# An antibody Fv against a CinA family protein

A proline sits in the middle of a loop on the target, a CinA family protein from Treponema phagedenis, and offers its nonpolar ring to the antibody's light chain. Nearby, the heavy chain meets helical segments bearing a lysine, a tyrosine and two glutamates. All structures here are computer models, and every effect on binding is predicted from them rather than measured.

Target sequence: MMTNAEKVFKALKRQNKMLITAESLTGGLIAEKITEISGASDVLWGAFVVYNPEAKQKLLGISSSFLKTYGIVSEETAKKMAENALKKIGDCNKKLAYAIGITGIAGPTGGTPDTPVGTVCIGIAEKAGDTIIVKTKIEVFSGSRNEIREKAAETALSLLSKYLTEKK

Starting Fv: VH: EVQLQQPGPVLVKPGASVRMSCKASGYTYTSPYMNWVKQSHGKSLEWIGIILLFIPYAKYNQKFKGKATLTVDTSSSTAYMELNSLTSEDSAVYYCTRTPYTGDDEDTDIYWGQGTSVTVSS VL: DVVLTQTPLSLPVNIGDQASISCKSTKSLLFYNGKTYLDWYLQKPGQSPQLLIYLASNRASGVPDRFSGSGSGTDFTLKISRVEAEDLGVYYCFQRIYDRTFGSGTKLEIK

The two are predicted to dock like this:
């Protein structure tokens, strides 16, 4: 049985395209899972770990006013993380076509009733000519801090795998 | 300074539908959720549902599922509510209210419209 | 389903009186983060509601210090130390843990 990372790897390799990740709560775990596969440099361009809100601002150009309006954990912020990761690299790598943005609350603290511990927002972005198309999803996972982080990374890879497969 | 503009009173026939708008005027929008609230004459307030102004995802109070439909024009940040199959029990004032990002539970940047009075009469 | 029951339903007062309004919830509004998700609103005659108190005891910006909220769990109180004419209207408690529910309302009016 192929892992979600292996599915993503094979689909990106088939398309001759690359992925960048912008990760908060997962701390680089999505990129790490891809790098476990021999040949990962063919499909993974790199990753931003933008854990602190200031890191989202400094590294990805997500303004403080945006974060005030949409919140640090939201589908809008996950979308912006994915978009800006692609924009930051620009056209210097023609194969770079996809990004994952992910933000959430791993816990055990930091939740509210409307955004409880386990809330994870995922953005899957694709370069389409001069525009960027983004699909988003929100999930609420149960479990410990590290179980939530693991489920988040696996779900992001699963969503990207499905997205890549449905394009055929 | 920030005001939510709602249409004036409407009179509608039983069985019909009504669609009302809620558009902000004035200062910059920092509260991305639009809520709708019903107030029947001399009664308390009832929360109908919430919609996100920038990605049109709506969540409803179960009581109003099938009765109310929330939509948004994302280009103008204008929210709409449609009520279908109107009866006399739908006669009420309907408020729109903008609220902050739901994960920021201490933000009190909340704005209310002046309400739209709907009267269902034959 | 959460029900918020307010008492009294009507509270006649003179200007300068102290007023006290009770709100009781059928479920605890204390969340695991230690916060209590009960707000108070005032609806003045002919106006839309305005926020007075959030998270049980915090006054919203611009709300005079004669307003105070207290309570936790299921029992809550709004107090007005010295009623002024601008305080007249209907007071609603509001919970935001289990979807969103308004209380039954308490009308503060002049004798």
């Amino acid at each position: 049985m192929m892992t979600n990372a292996e599915k993503v790897f094979k689909a990106l390799k088939r398309q001759n395209k690359m992925l960048i990740t912008a990760e908060s709560l997962t701390g680089g775990l999505i990129a790490e899972k891809i790098t476990e596969i021999s040949g990962a440099s063919d499909v993974l361009w790199g990753a931003f770990v933008v854990y602190n809100p200031e890191a989202k601002q400094k590294l990805l150009g997500i303004s403080s006013s945006f974060l005030k309006t949409y919140g640090i954990v939201s589908e809008e912020t996950a979308k912006k993380m994915a978009e800006n990761a692609l924009k930051k690299i620009g056209d210097c790598n023609k194969k770079l076509a996809y990004a994952i943005g992910i933000t959430g609350i791993a816990g055990p603290t930091g939740g509210t009733p409307d955004t409880p511990v386990g809330t994870v927002c995922i953005g899957i972005a694709e370069k389409a000519g001069d525009t960027i198309i983004v699909k988003t999803k929100i999930e609420v996972f149960s479990g410990s801090r590290n179980e939530i982080r693991e489920k988040a990374a696996e779900t992001a890879l699963s969503l990207l795998s499905k997205y890549l497969t449905e394009k055929k | 300074e920030v005001q939510l503009q709602q249409p004036g009173p409407v009179l509608v026939k039983p069985g019909a539908s009504v669609r009302m708008s809620c558009k902000a005027s004035g200062y910059t929008y920092t509260s991305p959720y639009m809520n709708w609230v019903k107030q029947s004459h001399g009664k308390s307030l009832e929360w109908i549902g919430i919609i996100l102004l920038f990605i049109p995802y709506a969540k409803y109070n179960q009581k109003f599922k099938g009765k109310a439909t929330l939509t948004v024009d994302t280009s103008s940040s204008t929210a709409y509510m449609e009520l279908n199959s109107l009866t006399s029990e739908d006669s009420a004032v309907y408020y729109c209210t903008r609220t902050p990002y739901t994960g920021d539970d201490e933000d009190t940047d909340i704005y209310w419209g002046q309400g739209t009075s709907v009267t269902v009469s034959s | 389903d959460v029900v918020l029951t307010q008492t009294p339903l009507s509270l006649p007062v003179n200007i300068g009186d102290q007023a006290s309004i009770s709100c009781k919830s059928t479920k605890s509004l204390l969340f695991y983060n230690g916060k209590t998700y009960l707000d108070w609103y005032l609806q003045k005659p002919g106006q839309s509601p305005q926020l007075l108190i959030y998270l049980a005891s915090n006054r919203a910006s611009g709300v005079p210090d004669r307003f105070s909220g207290s309570g936790s769990g299921t029992d809550f109180t709004l107090k007005i130390s010295r009623v002024e004419a601008e305080d007249l209207g209907v007071y609603y408690c509001f919970q935001r843990i289990y979807d969103r529910t308004f209380g039954s309302g308490t009308k503060l009016e002049i004798k």

Residues are numbered sequentially along each chain, not by an antibody numbering scheme. Each mutant is made from the best design so far, called the template, and compared with it.

## The proline loop

Q: Light-chain Phe31, in CDR-L1, packs against the target's Thr112 and Pro113. What happens when Phe31 is changed to Tyr?

A: Predicted binding is about the same, and the template stays as it is. Tyr31 lies against the same residues. The ring is preserved, and the added hydroxyl shows no steady partner in this model, which probably explains the tie.

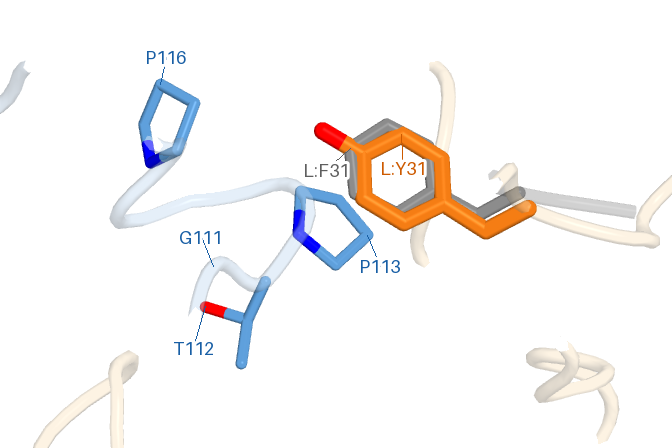
Light-chain Phe31 to Tyr near target Gly111, Thr112, Pro113 and Pro116, with the old side chain gray, the new one orange and target residues blue. Dashes in these pictures mark polar contacts in a single prediction; some don't hold up in repeat predictions, and the text doesn't count them.

Q: Heavy-chain Asp105, in CDR-H3, also rests on the target's Thr112. How does Asp105 to Ser fare?

A: It ranks lower. The mutant cannot be placed reliably on the target, so its contacts are unknown. Serine is shorter and uncharged, and the loss of either reach or charge could be responsible.

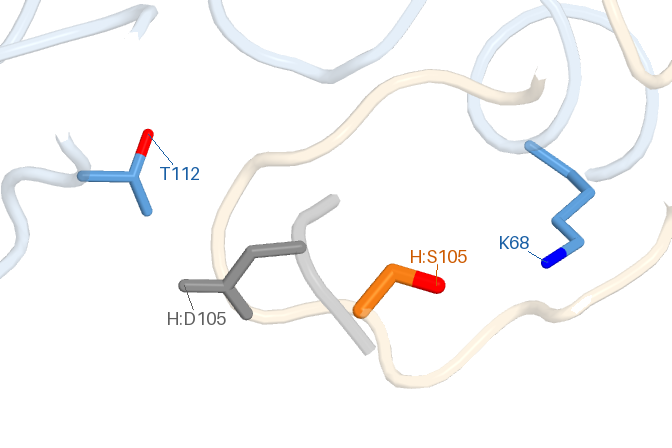
Heavy-chain Asp105 to Ser, laid onto the template's pose, with target Lys68 and Thr112.

## Around target Thr69 and Tyr70

Q: Heavy-chain Thr30, in CDR-H1, only grazes the target's Lys68 and Thr69. What does Thr30 to Glu do?

A: Predicted binding is weaker, and the modelled pose is uncertain. An acid near a lysine can look attractive, but heavy-chain Asp104 and Asp107 already form salt bridges with Lys68, so another may have little to add. The contacts do not explain the decline itself.

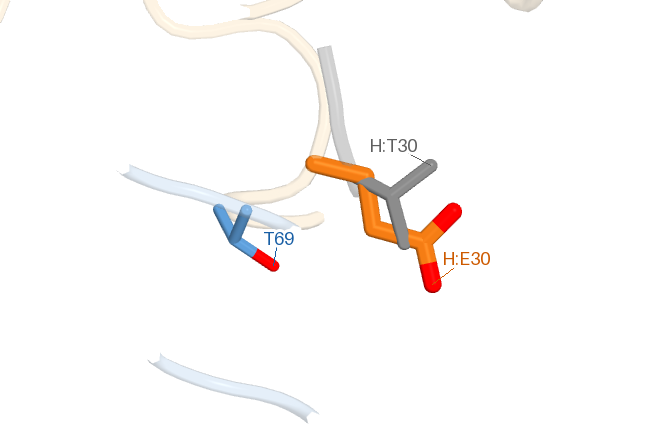
Heavy-chain Thr30 to Glu beside target Thr69.

Q: Heavy-chain Tyr101, in CDR-H3, packs against the target's Tyr70, Gly71 and Val73 and hydrogen-bonds to the Val73 backbone. What follows from Tyr101 to Pro?

A: The mutant ranks far lower and has no dependable pose. Proline offers neither the broad aromatic face nor the hydroxyl of tyrosine. It also restricts the backbone, so it may reshape CDR-H3 as well as removing contacts.

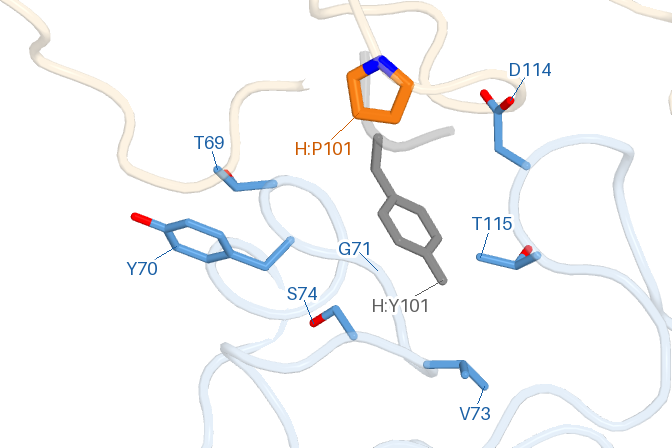
Heavy-chain Tyr101 to Pro with target Thr69, Tyr70, Gly71, Val73, Ser74, Asp114 and Thr115.

## CDR-L1 and target Pro113

Q: Light-chain Phe31 still lies against the target's Thr112 and Pro113. What is the effect of Phe31 to Ser?

A: Predicted binding is much weaker, and the model settles on no clear arrangement. A small polar side chain probably leaves bare the loop surface that the ring covered.

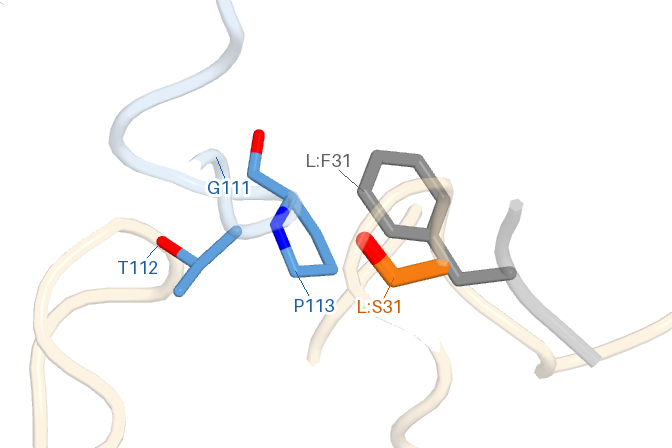
Light-chain Phe31 to Ser, laid onto the template's pose, with target Gly111, Thr112 and Pro113.

Q: At the same contact with Thr112 and Pro113, how does light-chain Phe31 to Met compare?

A: This mutant also ranks far below the template, without a trustworthy pose. Methionine is sizeable and hydrophobic, but flexible. Together with the serine and tyrosine mutants, it suggests that the position needs a flat, rigid ring. Aromatic faces commonly pack well against proline.

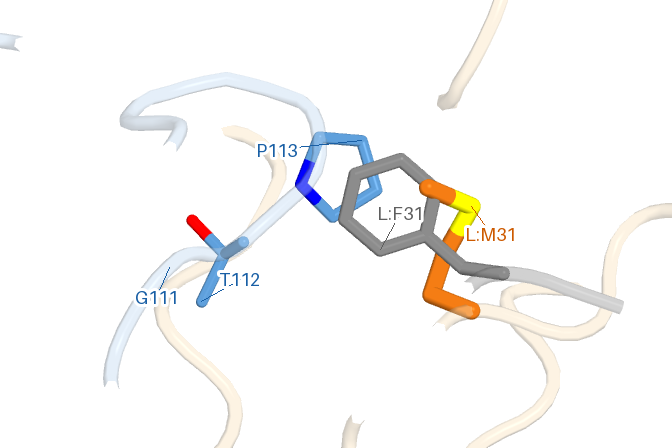
Light-chain Phe31 to Met, laid onto the template's pose, with target Gly111, Thr112 and Pro113.

Q: Light-chain Tyr37, also in CDR-L1, touches the target's Pro113. What comes of Tyr37 to Met?

A: Predicted binding weakens sharply, and the mutant's placement is unresolved. A likely reason is that a flexible chain cannot supply the firm surface that tyrosine presents to the proline.

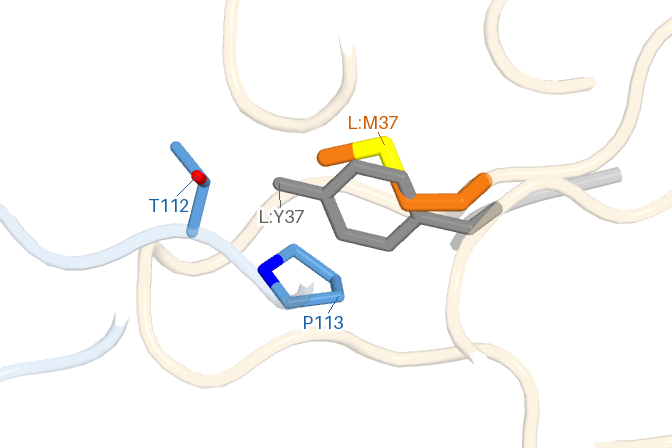
Light-chain Tyr37 to Met, laid onto the template's pose, with target Thr112 and Pro113.

## CDR-H2 and target Glu75

Q: Heavy-chain Tyr57, in CDR-H2, has no lasting contact with the target. What does Tyr57 to Arg change?

A: The mutant ranks higher and becomes the template. Arg57 forms a salt bridge with the target's Glu75, so the gain probably comes from a long, positive side chain reaching an available acid. Elsewhere, heavy-chain Pro32 gains packing against target Tyr70, and heavy-chain Phe54 against target Glu76, which may also help.

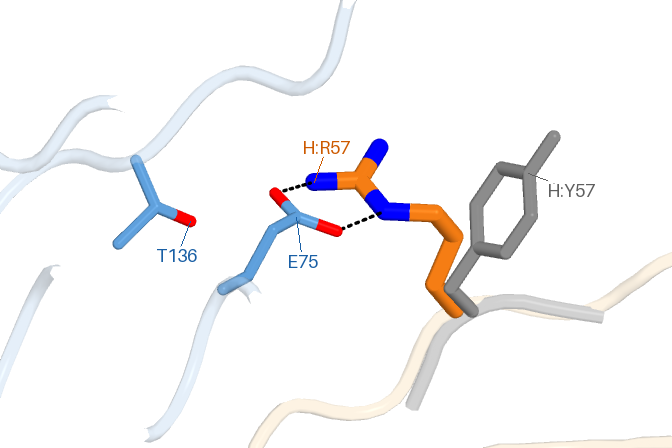
Heavy-chain Tyr57 to Arg with target Glu75 and Thr136.

## The light-chain side of the site

Q: Light-chain Tyr37 rests on the target's Pro113. How does the new template respond to Tyr37 to His?

A: Predicted binding is much weaker, and no convincing pose emerges. Histidine is aromatic, but smaller and more polar than tyrosine. Taken with the methionine mutant, this suggests that tyrosine's size and shape matter, and perhaps its hydroxyl too.

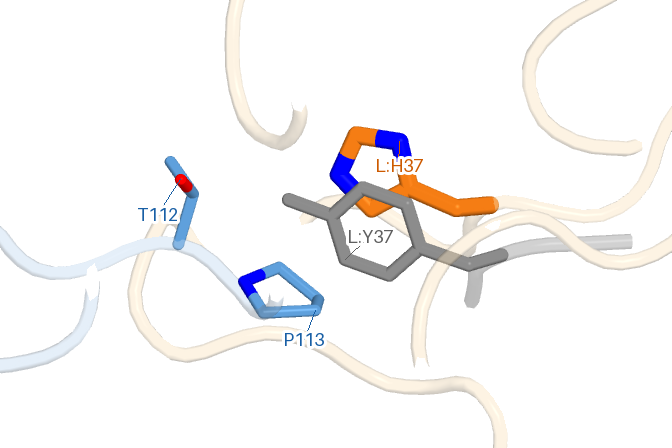
Light-chain Tyr37 to His, laid onto the template's pose, with target Thr112 and Pro113.

Q: With heavy-chain Arg57 present, light-chain Phe31 still packs against the target's Thr112 and Pro113. What does Phe31 to Met do here?

A: Once again it ranks far lower, with its position on the target in doubt. The heavy-chain salt bridge apparently does not make up for losing this ring.

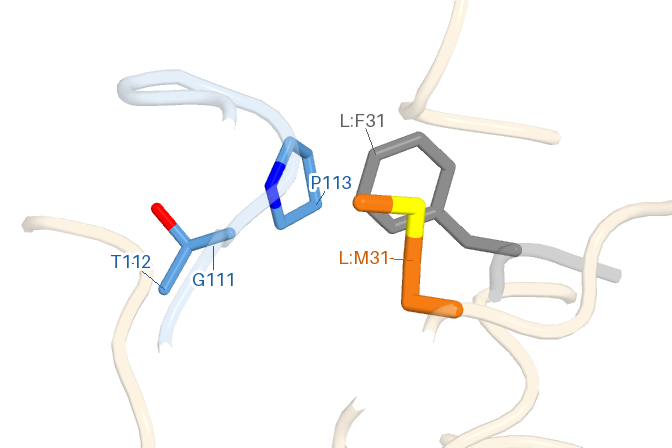
Light-chain Phe31 to Met with target Gly111, Thr112 and Pro113.

## The glutamate pair

Q: Heavy-chain Leu52, in CDR-H2, packs against the target's Glu76. What is the result of Leu52 to Asn?

A: Predicted binding is stronger, and Asn52 joins Arg57 in the template. The asparagine hydrogen-bonds to Glu76. It is close to leucine in size, but its amide can donate a hydrogen bond, which probably suits a carboxylate better than a purely nonpolar neighbour does.

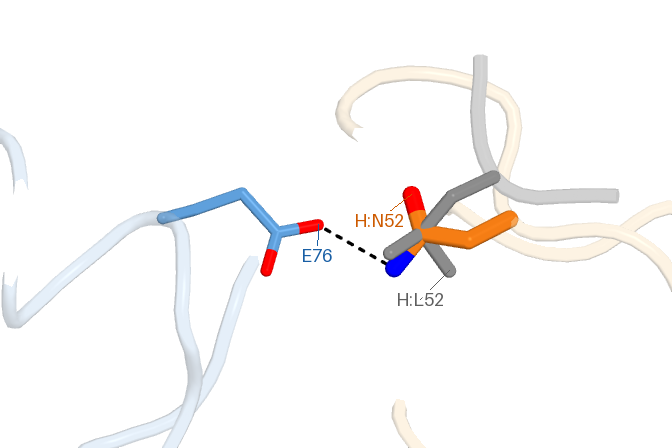
Heavy-chain Leu52 to Asn beside target Glu76.

Q: In this template, heavy-chain Arg57 forms its salt bridge with target Glu75 and also leans on Ile138, in a target strand. What happens with Arg57 to Tyr, which restores the starting residue?

A: The mutant ranks far lower, so Arg57 stays. Tyr57 only brushes Glu75, and the salt bridge and Ile138 contact are gone. This reversal supports the inference that arginine contributes in its own right, even with Asn52 present.

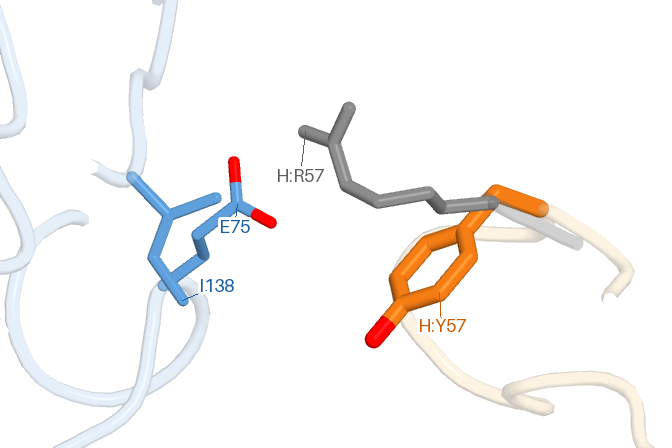
Heavy-chain Arg57 to Tyr with target Glu75 and Ile138.

## Contacts in CDR-L1, CDR-H3 and CDR-H2

Q: Light-chain Phe31 continues to cover the target's Thr112 and Pro113. How does Phe31 to Tyr fare alongside heavy-chain Asn52 and Arg57?

A: This time predicted binding is stronger, and Tyr31 is carried forward. It keeps the packing and adds a hydrogen bond to the Thr112 backbone, the likely source of the gain. The same substitution was neutral in the starting design and lacked that bond. The heavy-chain substitutions may have shifted the pose enough to allow it, although the contacts do not establish this.

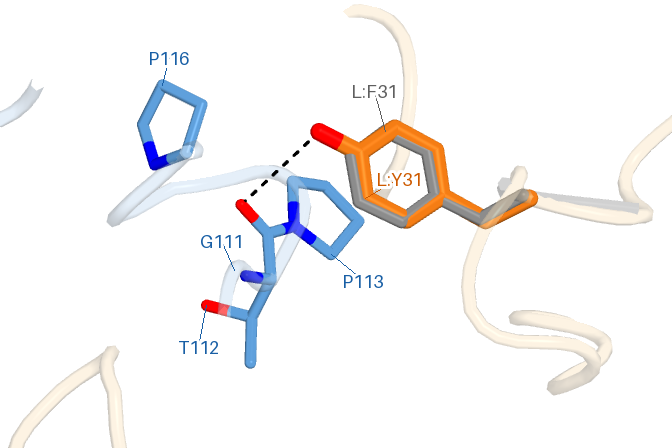
Light-chain Phe31 to Tyr with target Gly111, Thr112, Pro113 and Pro116.

Q: Heavy-chain Tyr101 retains its packing against target Tyr70, Gly71 and Val73 and its hydrogen bond to the Val73 backbone. What does Tyr101 to Leu do?

A: It ranks lower and is not kept. Leu101 gives up those contacts and touches the target's Asp114 instead. Its heavy-chain neighbours lose contacts too: Thr102 its hydrogen bond to target Thr115, Asp104 its salt bridge with Lys68, and Asp105 its packing on Thr112. With the proline result, this suggests that tyrosine helps hold CDR-H3 in place.

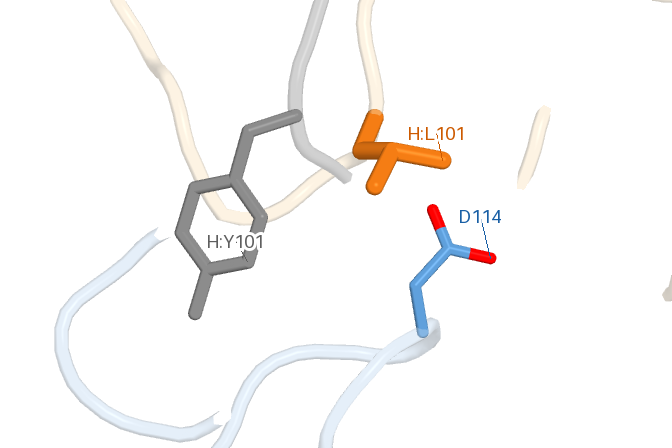
Heavy-chain Tyr101 to Leu with target Asp114, the template laid onto the mutant's pose.

Q: Heavy-chain Arg57 is paired with the target's Glu75. What is the effect of Arg57 to Leu?

A: Predicted binding is much weaker, and the template is unchanged. Leu57 makes only glancing contact with Glu75, and new packing between heavy-chain Pro32 and target Thr69 does not compensate. Neither leucine nor tyrosine matches arginine, which points to charge and reach as the useful properties.

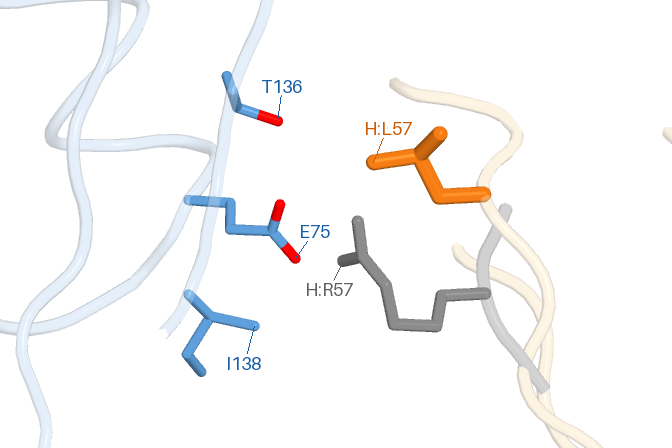
Heavy-chain Arg57 to Leu with target Glu75, Thr136 and Ile138.

## The resulting design

The best design carries heavy-chain Leu52 to Asn, heavy-chain Tyr57 to Arg and light-chain Phe31 to Tyr. It ranks far higher than the starting Fv, and its modelled interface is moderately confident.

Final Fv: VH: EVQLQQPGPVLVKPGASVRMSCKASGYTYTSPYMNWVKQSHGKSLEWIGIINLFIPRAKYNQKFKGKATLTVDTSSSTAYMELNSLTSEDSAVYYCTRTPYTGDDEDTDIYWGQGTSVTVSS VL: DVVLTQTPLSLPVNIGDQASISCKSTKSLLYYNGKTYLDWYLQKPGQSPQLLIYLASNRASGVPDRFSGSGSGTDFTLKISRVEAEDLGVYYCFQRIYDRTFGSGTKLEIK

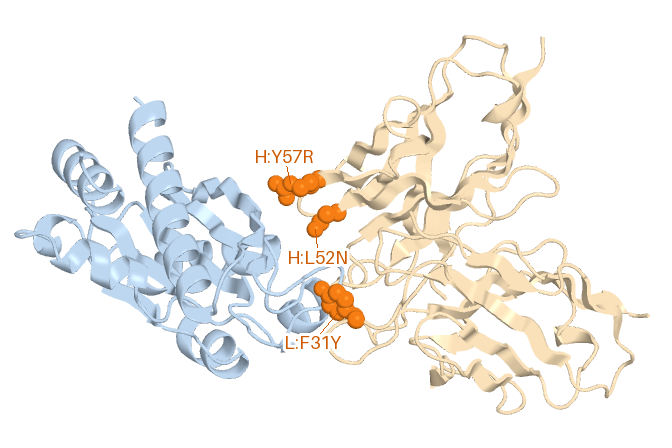
The whole final complex, with the target pale blue, the binder pale orange and the side chains that differ from the start as orange spheres.

## What the target asks of a binder

At the target's Thr112 and Pro113, the predictions favor large aromatic rings: tyrosine at light-chain 37, and tyrosine or phenylalanine at light-chain 31. Tyrosine leads at 31 in the background where it hydrogen-bonds to the target backbone. At the glutamates, they favor polar partners: heavy-chain Arg57 for a salt bridge with Glu75, and heavy-chain Asn52 for a hydrogen bond to Glu76.

In CDR-H3, they favor keeping Tyr101 against target Tyr70, Gly71 and Val73, and Asp105 against Thr112. The salt bridges from heavy-chain Asp104 and Asp107 to target Lys68, and from light-chain Arg100 to target Asp114, also appear in the final model, but no mutant tests them directly.

The predictions disfavor serine or methionine at light-chain 31, and methionine or histidine at light-chain 37. In the heavy chain, the residues to avoid are glutamate at 30, tyrosine or leucine at 57, proline or leucine at 101, and serine at 105.